# Substitutions in a minibinder against a CopG domain protein

The target is a ribbon-helix-helix CopG domain-containing protein from Natrialbaceae.

Target sequence: MGRMDHDPSSRVSFGCPDDLLETLDEIADREDMNRSEKLRELVQKEVEAKGDLDAPQPVLPNDERLAEAYRILHERASARHKDKRRVKLEMAKNKLYDNTTPKSAVLDEIIKPLESEGYVSVWAGNQHVWVIVPPMRYTDGEDTVEPGEKAVA

Starting binder, 90 residues: SDFLDTLTESERLFFDMFVNPDEEAIDRYIDSAGDDPTAPEVNAAFAAARREAFGDERRWRLFQASKEEKEELFEEVLEIVRRRRREAAQ

A model of the two together, with the target as the first chain:
Amino acid sequence: MGRMDHDPSSRVSFGCPDDLLETLDEIADREDMNRSEKLRELVQKEVEAKGDLDAPQPVLPNDERLAEAYRILHERASARHKDKRRVKLEMAKNKLYDNTTPKSAVLDEIIKPLESEGYVSVWAGNQHVWVIVPPMRYTDGEDTVEPGEKAVA
Amino acid sequence: SDFLDTLTESERLFFDMFVNPDEEAIDRYIDSAGDDPTAPEVNAAFAAARREAFGDERRWRLFQASKEEKEELFEEVLEIVRRRRREAAQ
């Protein structure tokens, strides 16, 4: 294999927490990549997966605060090892509190409303309370019928 | 037991989750929710019935309840679910 001396066509710089970078480097090393190669792979995968903005839109709560919270929970539940689609309640509180919603209010003001609307389900385990996050549903593309265009089919 | 024998498959998944939500029960519940087109409706019905039966303050007490107490409370919740289902069919 020849040595690659070319710069990328563009350079990107950003700050990143040290523990996140360490974990990324461990993942890249397991795949026989350096950090730059792994980052390029991740960017390419994201562009291939989401480059078409005509894609179906997610079904979200009408309340913007609840919608953002649901996206955060879904991302966290999808990012866990083994893809178990659940988040410990204390972790959900840590991900969702902010200046407007103190940690002690997250359960009552965010998680219970999300459960009431069917976006999540709260269950007691033996040692943890779990927030289960079912797969996100989408309204466009697969089952949506546009007025006039598919009404005749 | 006559009670357990009356449960549908979906109701049995909720019973296991309600009474003894170990990792295997949670995994079965999650897998069923992804494959069963009626599972979201059943989840919403059980959530509504739990709210009617307990109110918000008493839900936290449920999370700390004994297995026997959870079984009794599940029967209350199930009765509400089945009542609402009968009313919706009329």

Nothing here is measured in a lab: every structure and outcome is a computer prediction.

## Design 1

Q: How does F18L/P21H affect recognition of the target?

A: Predicted recognition suffers. In the starting binder, first-helix Phe18 rests against target Trp123, while loop residue Pro21 grazes target Ala124 and Gly125. The variant has no reliable placement, and either substitution could be responsible. The start remains the working design.

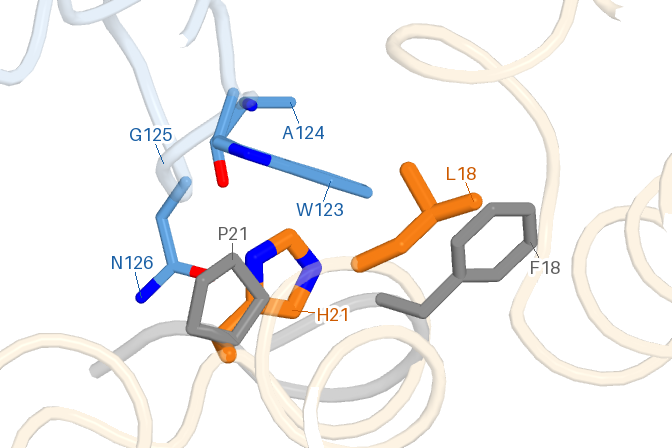
F18L/P21H near target Trp123, Ala124 and Gly125, with old side chains gray, new ones orange and target residues blue. Each close-up shows one of several predicted models, with close polar atoms joined by dashes; the discussion ignores those that don't recur across predictions.

## Design 2

Q: After I30A, how well does this binder bind?

A: Probably better than before. In the second helix, Ile30 lies against target Arg85 and Ile132; alanine only brushes target Lys84, Arg85 and Arg86. The binder shifts, so removing bulk may let it settle more comfortably. I30A enters the working design.

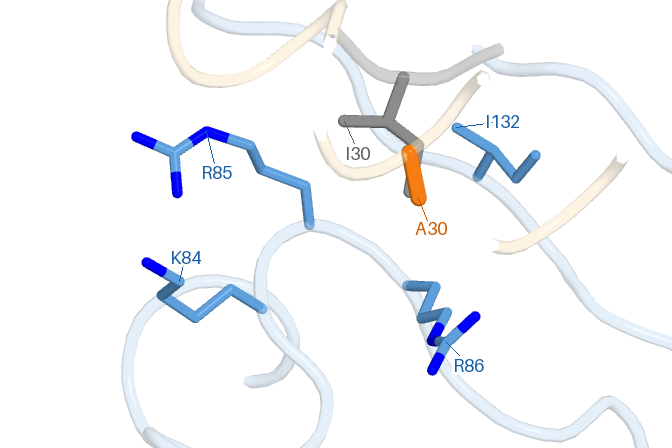
I30A beside target Lys84, Arg85, Arg86 and Ile132.

## Design 3

Q: Does I26A/E41I hurt binding?

A: Yes, it is predicted to. Second-helix Ile26 sits against target Trp123 and Trp130, whereas alanine only skims target Arg86 and Ile132 as the binder moves. In the third helix, Ile41 loses glutamate's light touch on target Arg137. Lost hydrophobic packing is a plausible cause, though the substitutions are not separated. Both are dropped.

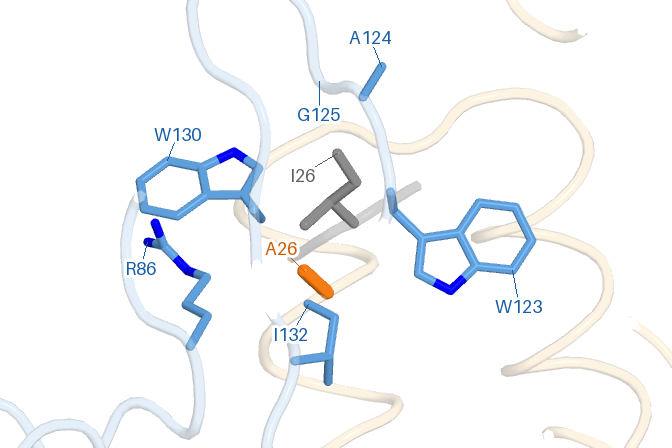
I26A with target Arg86, Trp123, Trp130 and Ile132.

## Design 4

Q: Could P40W weaken the interaction?

A: Yes, it likely does. Third-helix Pro40 nestles against target Pro134, Pro135 and Arg137. Tryptophan keeps Arg137 but trades the prolines for target Gly118 and Tyr119, suggesting that a compact ring fits this loop better. Pro40 stays.

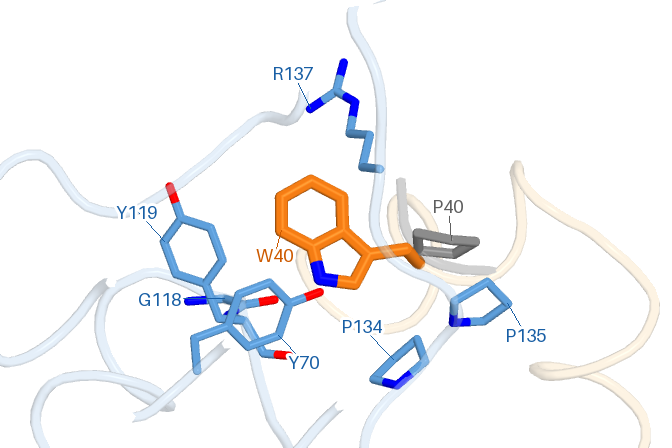
P40W among target Gly118, Tyr119, Pro134, Pro135 and Arg137.

## Design 5

Q: Does M17L weaken or strengthen binding?

A: It strengthens predicted binding. Both side chains reach from the first helix to target Trp123, and binder Glu23 gains a salt bridge to target Arg86. Leucine is less flexible than methionine and may sit more steadily against the ring. M17L is carried forward.

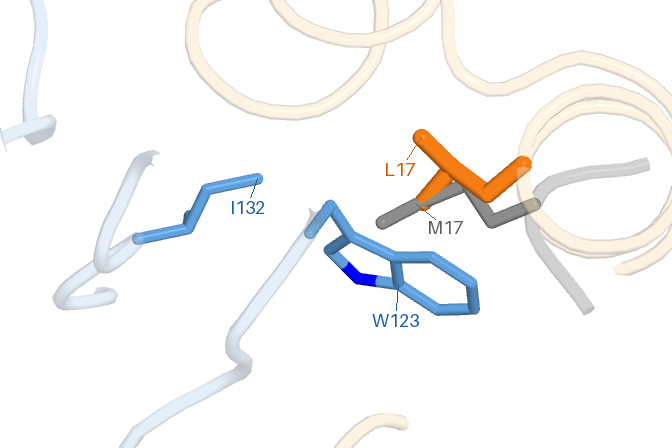
M17L beside target Trp123 and Ile132.

## Design 6

Q: What does A30L/E41H do to recognition?

A: Predicted recognition suffers badly. Leu30 presses on target Arg85, Ile132 and Pro134, where alanine makes only light contact. His41 gives up the salt bridge that Glu41 now forms with target Arg137. The binder shifts, and its Glu23 loses hydrogen bonds to target Gln127 and Trp130. Crowding at 30 would agree with Design 2, but the lost charge may also matter. Neither is kept.

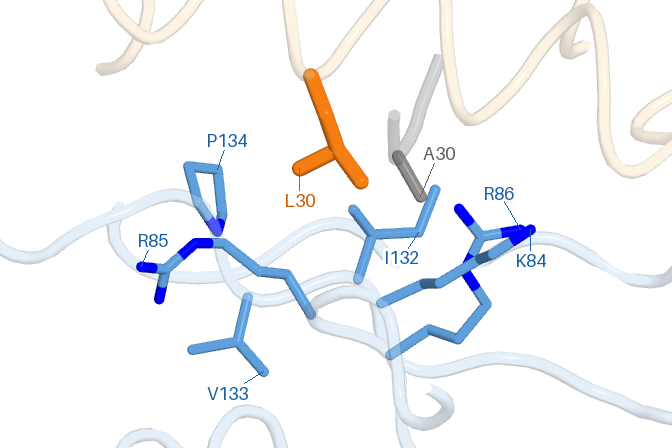
A30L near target Arg85, Ile132 and Pro134.

## Design 7

Q: With F18Q/D27Q, how well does the binder bind?

A: Probably far less well, and the model cannot place it with confidence. The pair removes the aromatic ring against target Trp123 and the second-helix charge that pairs with target Arg86. Glutamine can form hydrogen bonds but no salt bridge. Either loss could matter, and the working design is unchanged.

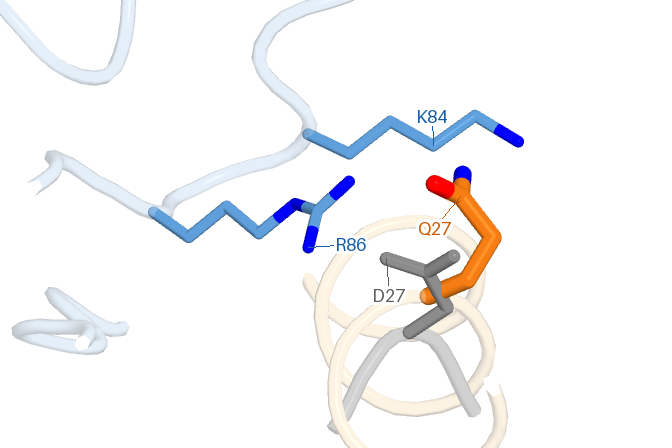
D27Q, laid onto the earlier pose, near target Lys84 and Arg86.

## Design 8

Q: Does F18Q/D35N/E72R hurt binding?

A: No, it is predicted to help. Gln18 still lies against target Trp123, and positions 35 and 72 make no lasting target contact before or after. Binder Pro40, Arg59 and Trp60 gain packing against target Pro135, Trp123 and Glu115 respectively, while three salt bridges disappear.

No single substitution can take the credit, but all three join the working design. Since Gln18 is tolerated here, D27Q becomes the likelier culprit in Design 7.

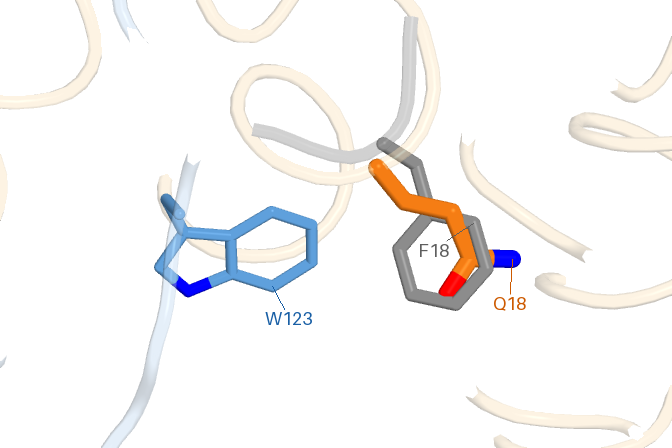
F18Q beside target Trp123.

## Design 9

Q: Could I26T/P40Y weaken the interaction?

A: Yes, likely by a lot. As the binder shifts, the more polar Thr26 leaves target Trp123 and Trp130 for Arg85, Arg86 and Ile132. Tyr40 forms hydrogen bonds to target Tyr70 and the Arg137 backbone but, like tryptophan, abandons the two target prolines. The new bonds apparently cannot make up for the altered fit. Both substitutions are discarded.

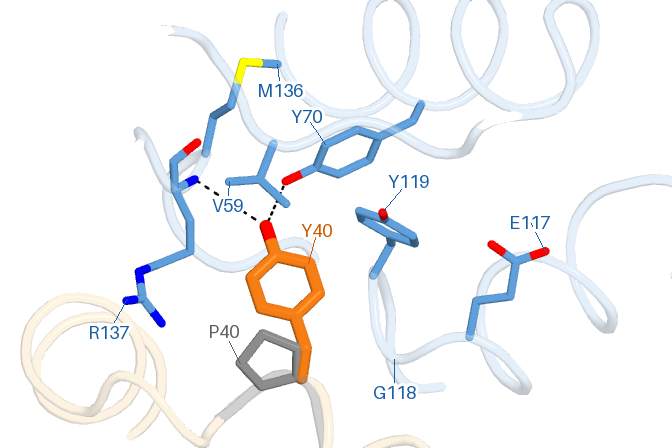
P40Y near target Tyr70, Gly118, Tyr119 and Arg137, with the old binder laid onto the new pose.

## Design 10

Q: Does I26M/N43W weaken or strengthen binding?

A: It sharply weakens predicted binding, leaving no dependable pose. Third-helix Asn43 forms hydrogen bonds to the backbone of target Gly118 and Val120 and touches Pro134. Tryptophan is probably too bulky to do the same, though replacing Ile26 with a flexible methionine may contribute. Neither is retained.

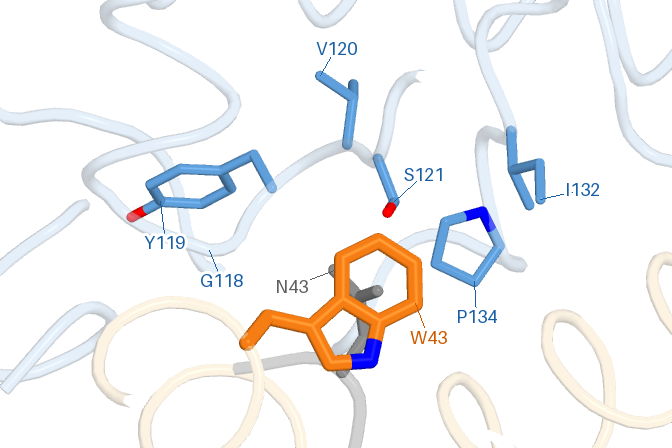
N43W with target Gly118, Val120 and Pro134.

## Design 11

Q: How does L17M change recognition?

A: Predicted recognition declines. Leucine leans on target Trp123; methionine touches target Ile132 and makes a backbone hydrogen bond to Trp123. Binder Arg51 also loses packing against target Ser116. These contacts do not clearly explain the result, but it agrees with Design 5, and Leu17 stays.

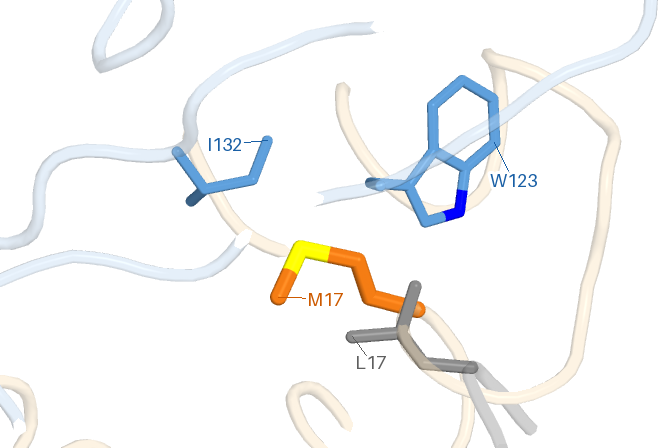
L17M next to target Trp123 and Ile132.

## Design 12

Q: After N43H, how well does this binder bind?

A: Probably much less well, with no trustworthy placement. This time position 43 changes alone. Histidine is polar too, but its ring presumably cannot reproduce the way asparagine's amide meets the backbone of target Gly118 and Val120. Asn43 stays.

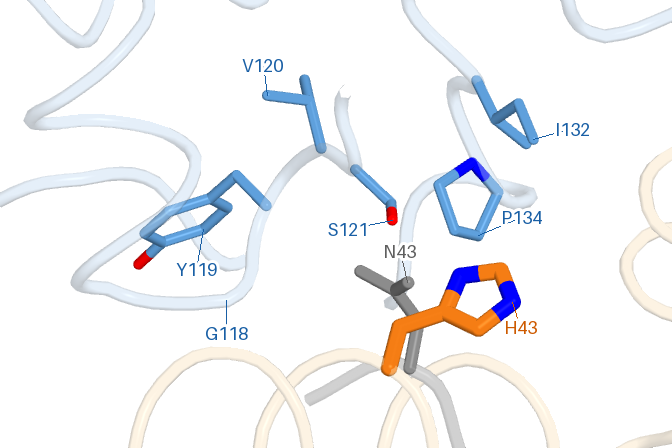
N43H near target Gly118, Val120 and Pro134.

## Design 13

Q: Does E41D/R59Q hurt binding?

A: Yes, severely in the prediction. Fourth-helix Arg59 forms a salt bridge with target Glu115, hydrogen-bonds to the Val122 backbone and lies against Trp123. The shorter, neutral glutamine holds none of these. Asp41, shorter than glutamate, scarcely reaches target Arg137. Losing arginine looks more costly, though it is not tested alone. Both are left behind.

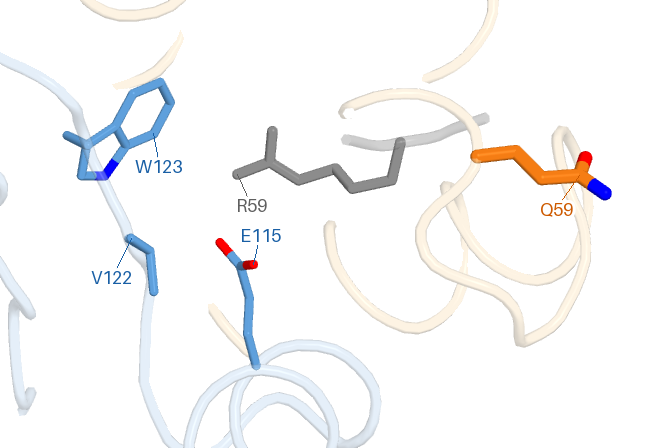
R59Q with target Glu115, Val122 and Trp123.

## Design 14

Q: Could L17I/I26N weaken the interaction?

A: Yes, a large loss is expected. Ile17 only grazes target Trp123 and Ile132, and Asn26 exchanges packing on both target tryptophans for a hydrogen bond to the backbone of target Lys84. The binder moves, and its Pro40 leaves target Pro134. Loosening two hydrophobic contacts around Trp123 may explain the loss. The working design stands.

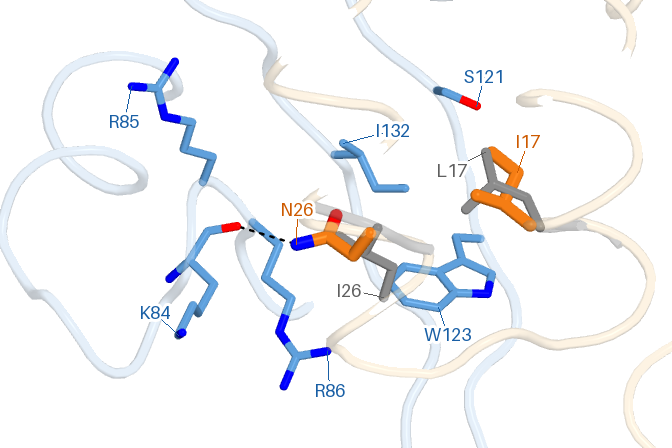
L17I/I26N near target Lys84, Trp123 and Ile132, with the old binder laid onto the new pose.

## Design 15

Q: Does N43T weaken or strengthen binding?

A: It greatly weakens predicted binding, and the pose becomes uncertain. Threonine is small and polar, but its hydroxyl probably cannot replace the longer amide's bonds to target Gly118 and Val120. With larger and smaller replacements both faring poorly, exact geometry seems to matter. Asn43 is retained.

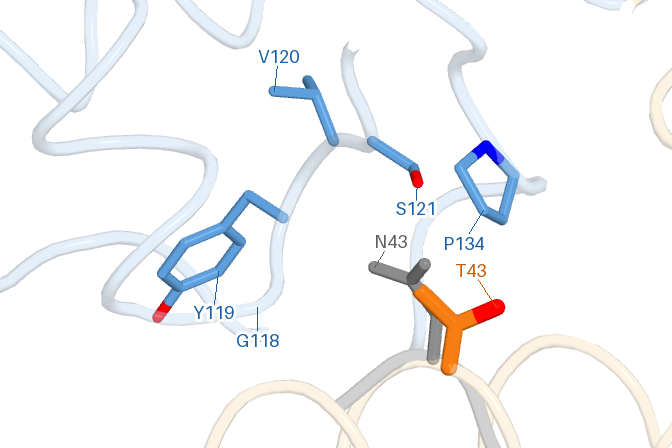
N43T, laid onto the earlier pose, beside target Gly118, Val120 and Pro134.

## Design 16

Q: What effect does I26F/G34A have on recognition?

A: Predicted recognition improves. Phe26 keeps target Trp123 and exchanges Trp130 for Lys84, Arg86 and Ile132. Ala34, in the same helix, loses glycine's faint contact with target Arg85. Binder Leu17 and Asn20 gain backbone hydrogen bonds to Trp123, while binder Glu23 loses hydrogen bonds and Asp27 parts from Arg86.

A broad ring may fill this patch better, and alanine may steady the helix, but their effects are not separated. Both are kept.

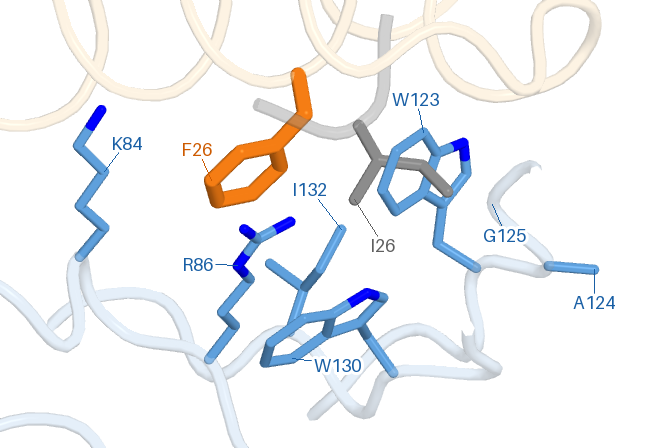
I26F among target Lys84, Arg86, Trp123 and Ile132.

## What this target wants

Design 16 is the overall best, carrying M17L/F18Q/I26F/I30A/G34A/D35N/E72R. Its interface is confidently modelled, and its predicted binding is far better than the start's.

Final sequence: SDFLDTLTESERLFFDLQVNPDEEAFDRYADSAANDPTAPEVNAAFAAARREAFGDERRWRLFQASKEEKERLFEEVLEIVRRRRREAAQ

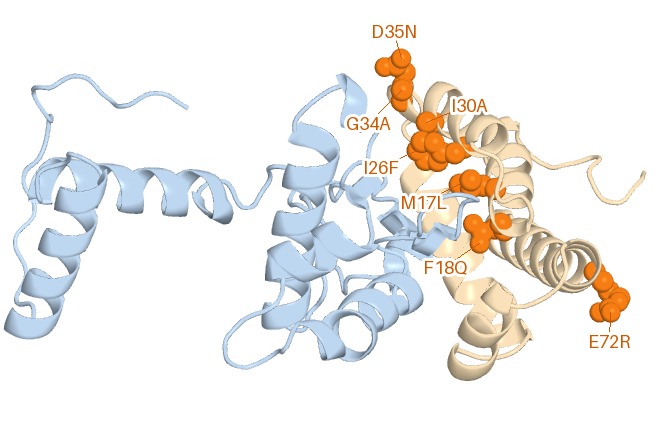
The final complex, with the target pale blue, the binder pale orange and side chains that differ from the start as orange spheres.

Around target Trp123 and Ile132, the predictions favor hydrophobic packing: leucine over methionine at binder position 17, a large residue such as phenylalanine at 26, and a small alanine at 30 to leave room. Position 18 need not be aromatic.

Along the target's loops, they favor compact Pro40 against Pro134 and Pro135, and especially Asn43, whose amide meets the backbone of Gly118 and Val120.

They also favor complementary charges. In the final model, binder Glu23, Asp27 and Glu41 pair with target Arg86, Lys84 and Arg137 respectively, and binder Arg50 and Arg59 with target Glu115. Binder Trp60 and Phe63 add packing on target Val122, though neither is varied here.

The predictions argue most clearly against replacing Asn43 or putting a large aromatic at 40. On the evidence of paired substitutions, they also discourage small or polar residues at 26 and removing the charge at 27, 41 or 59.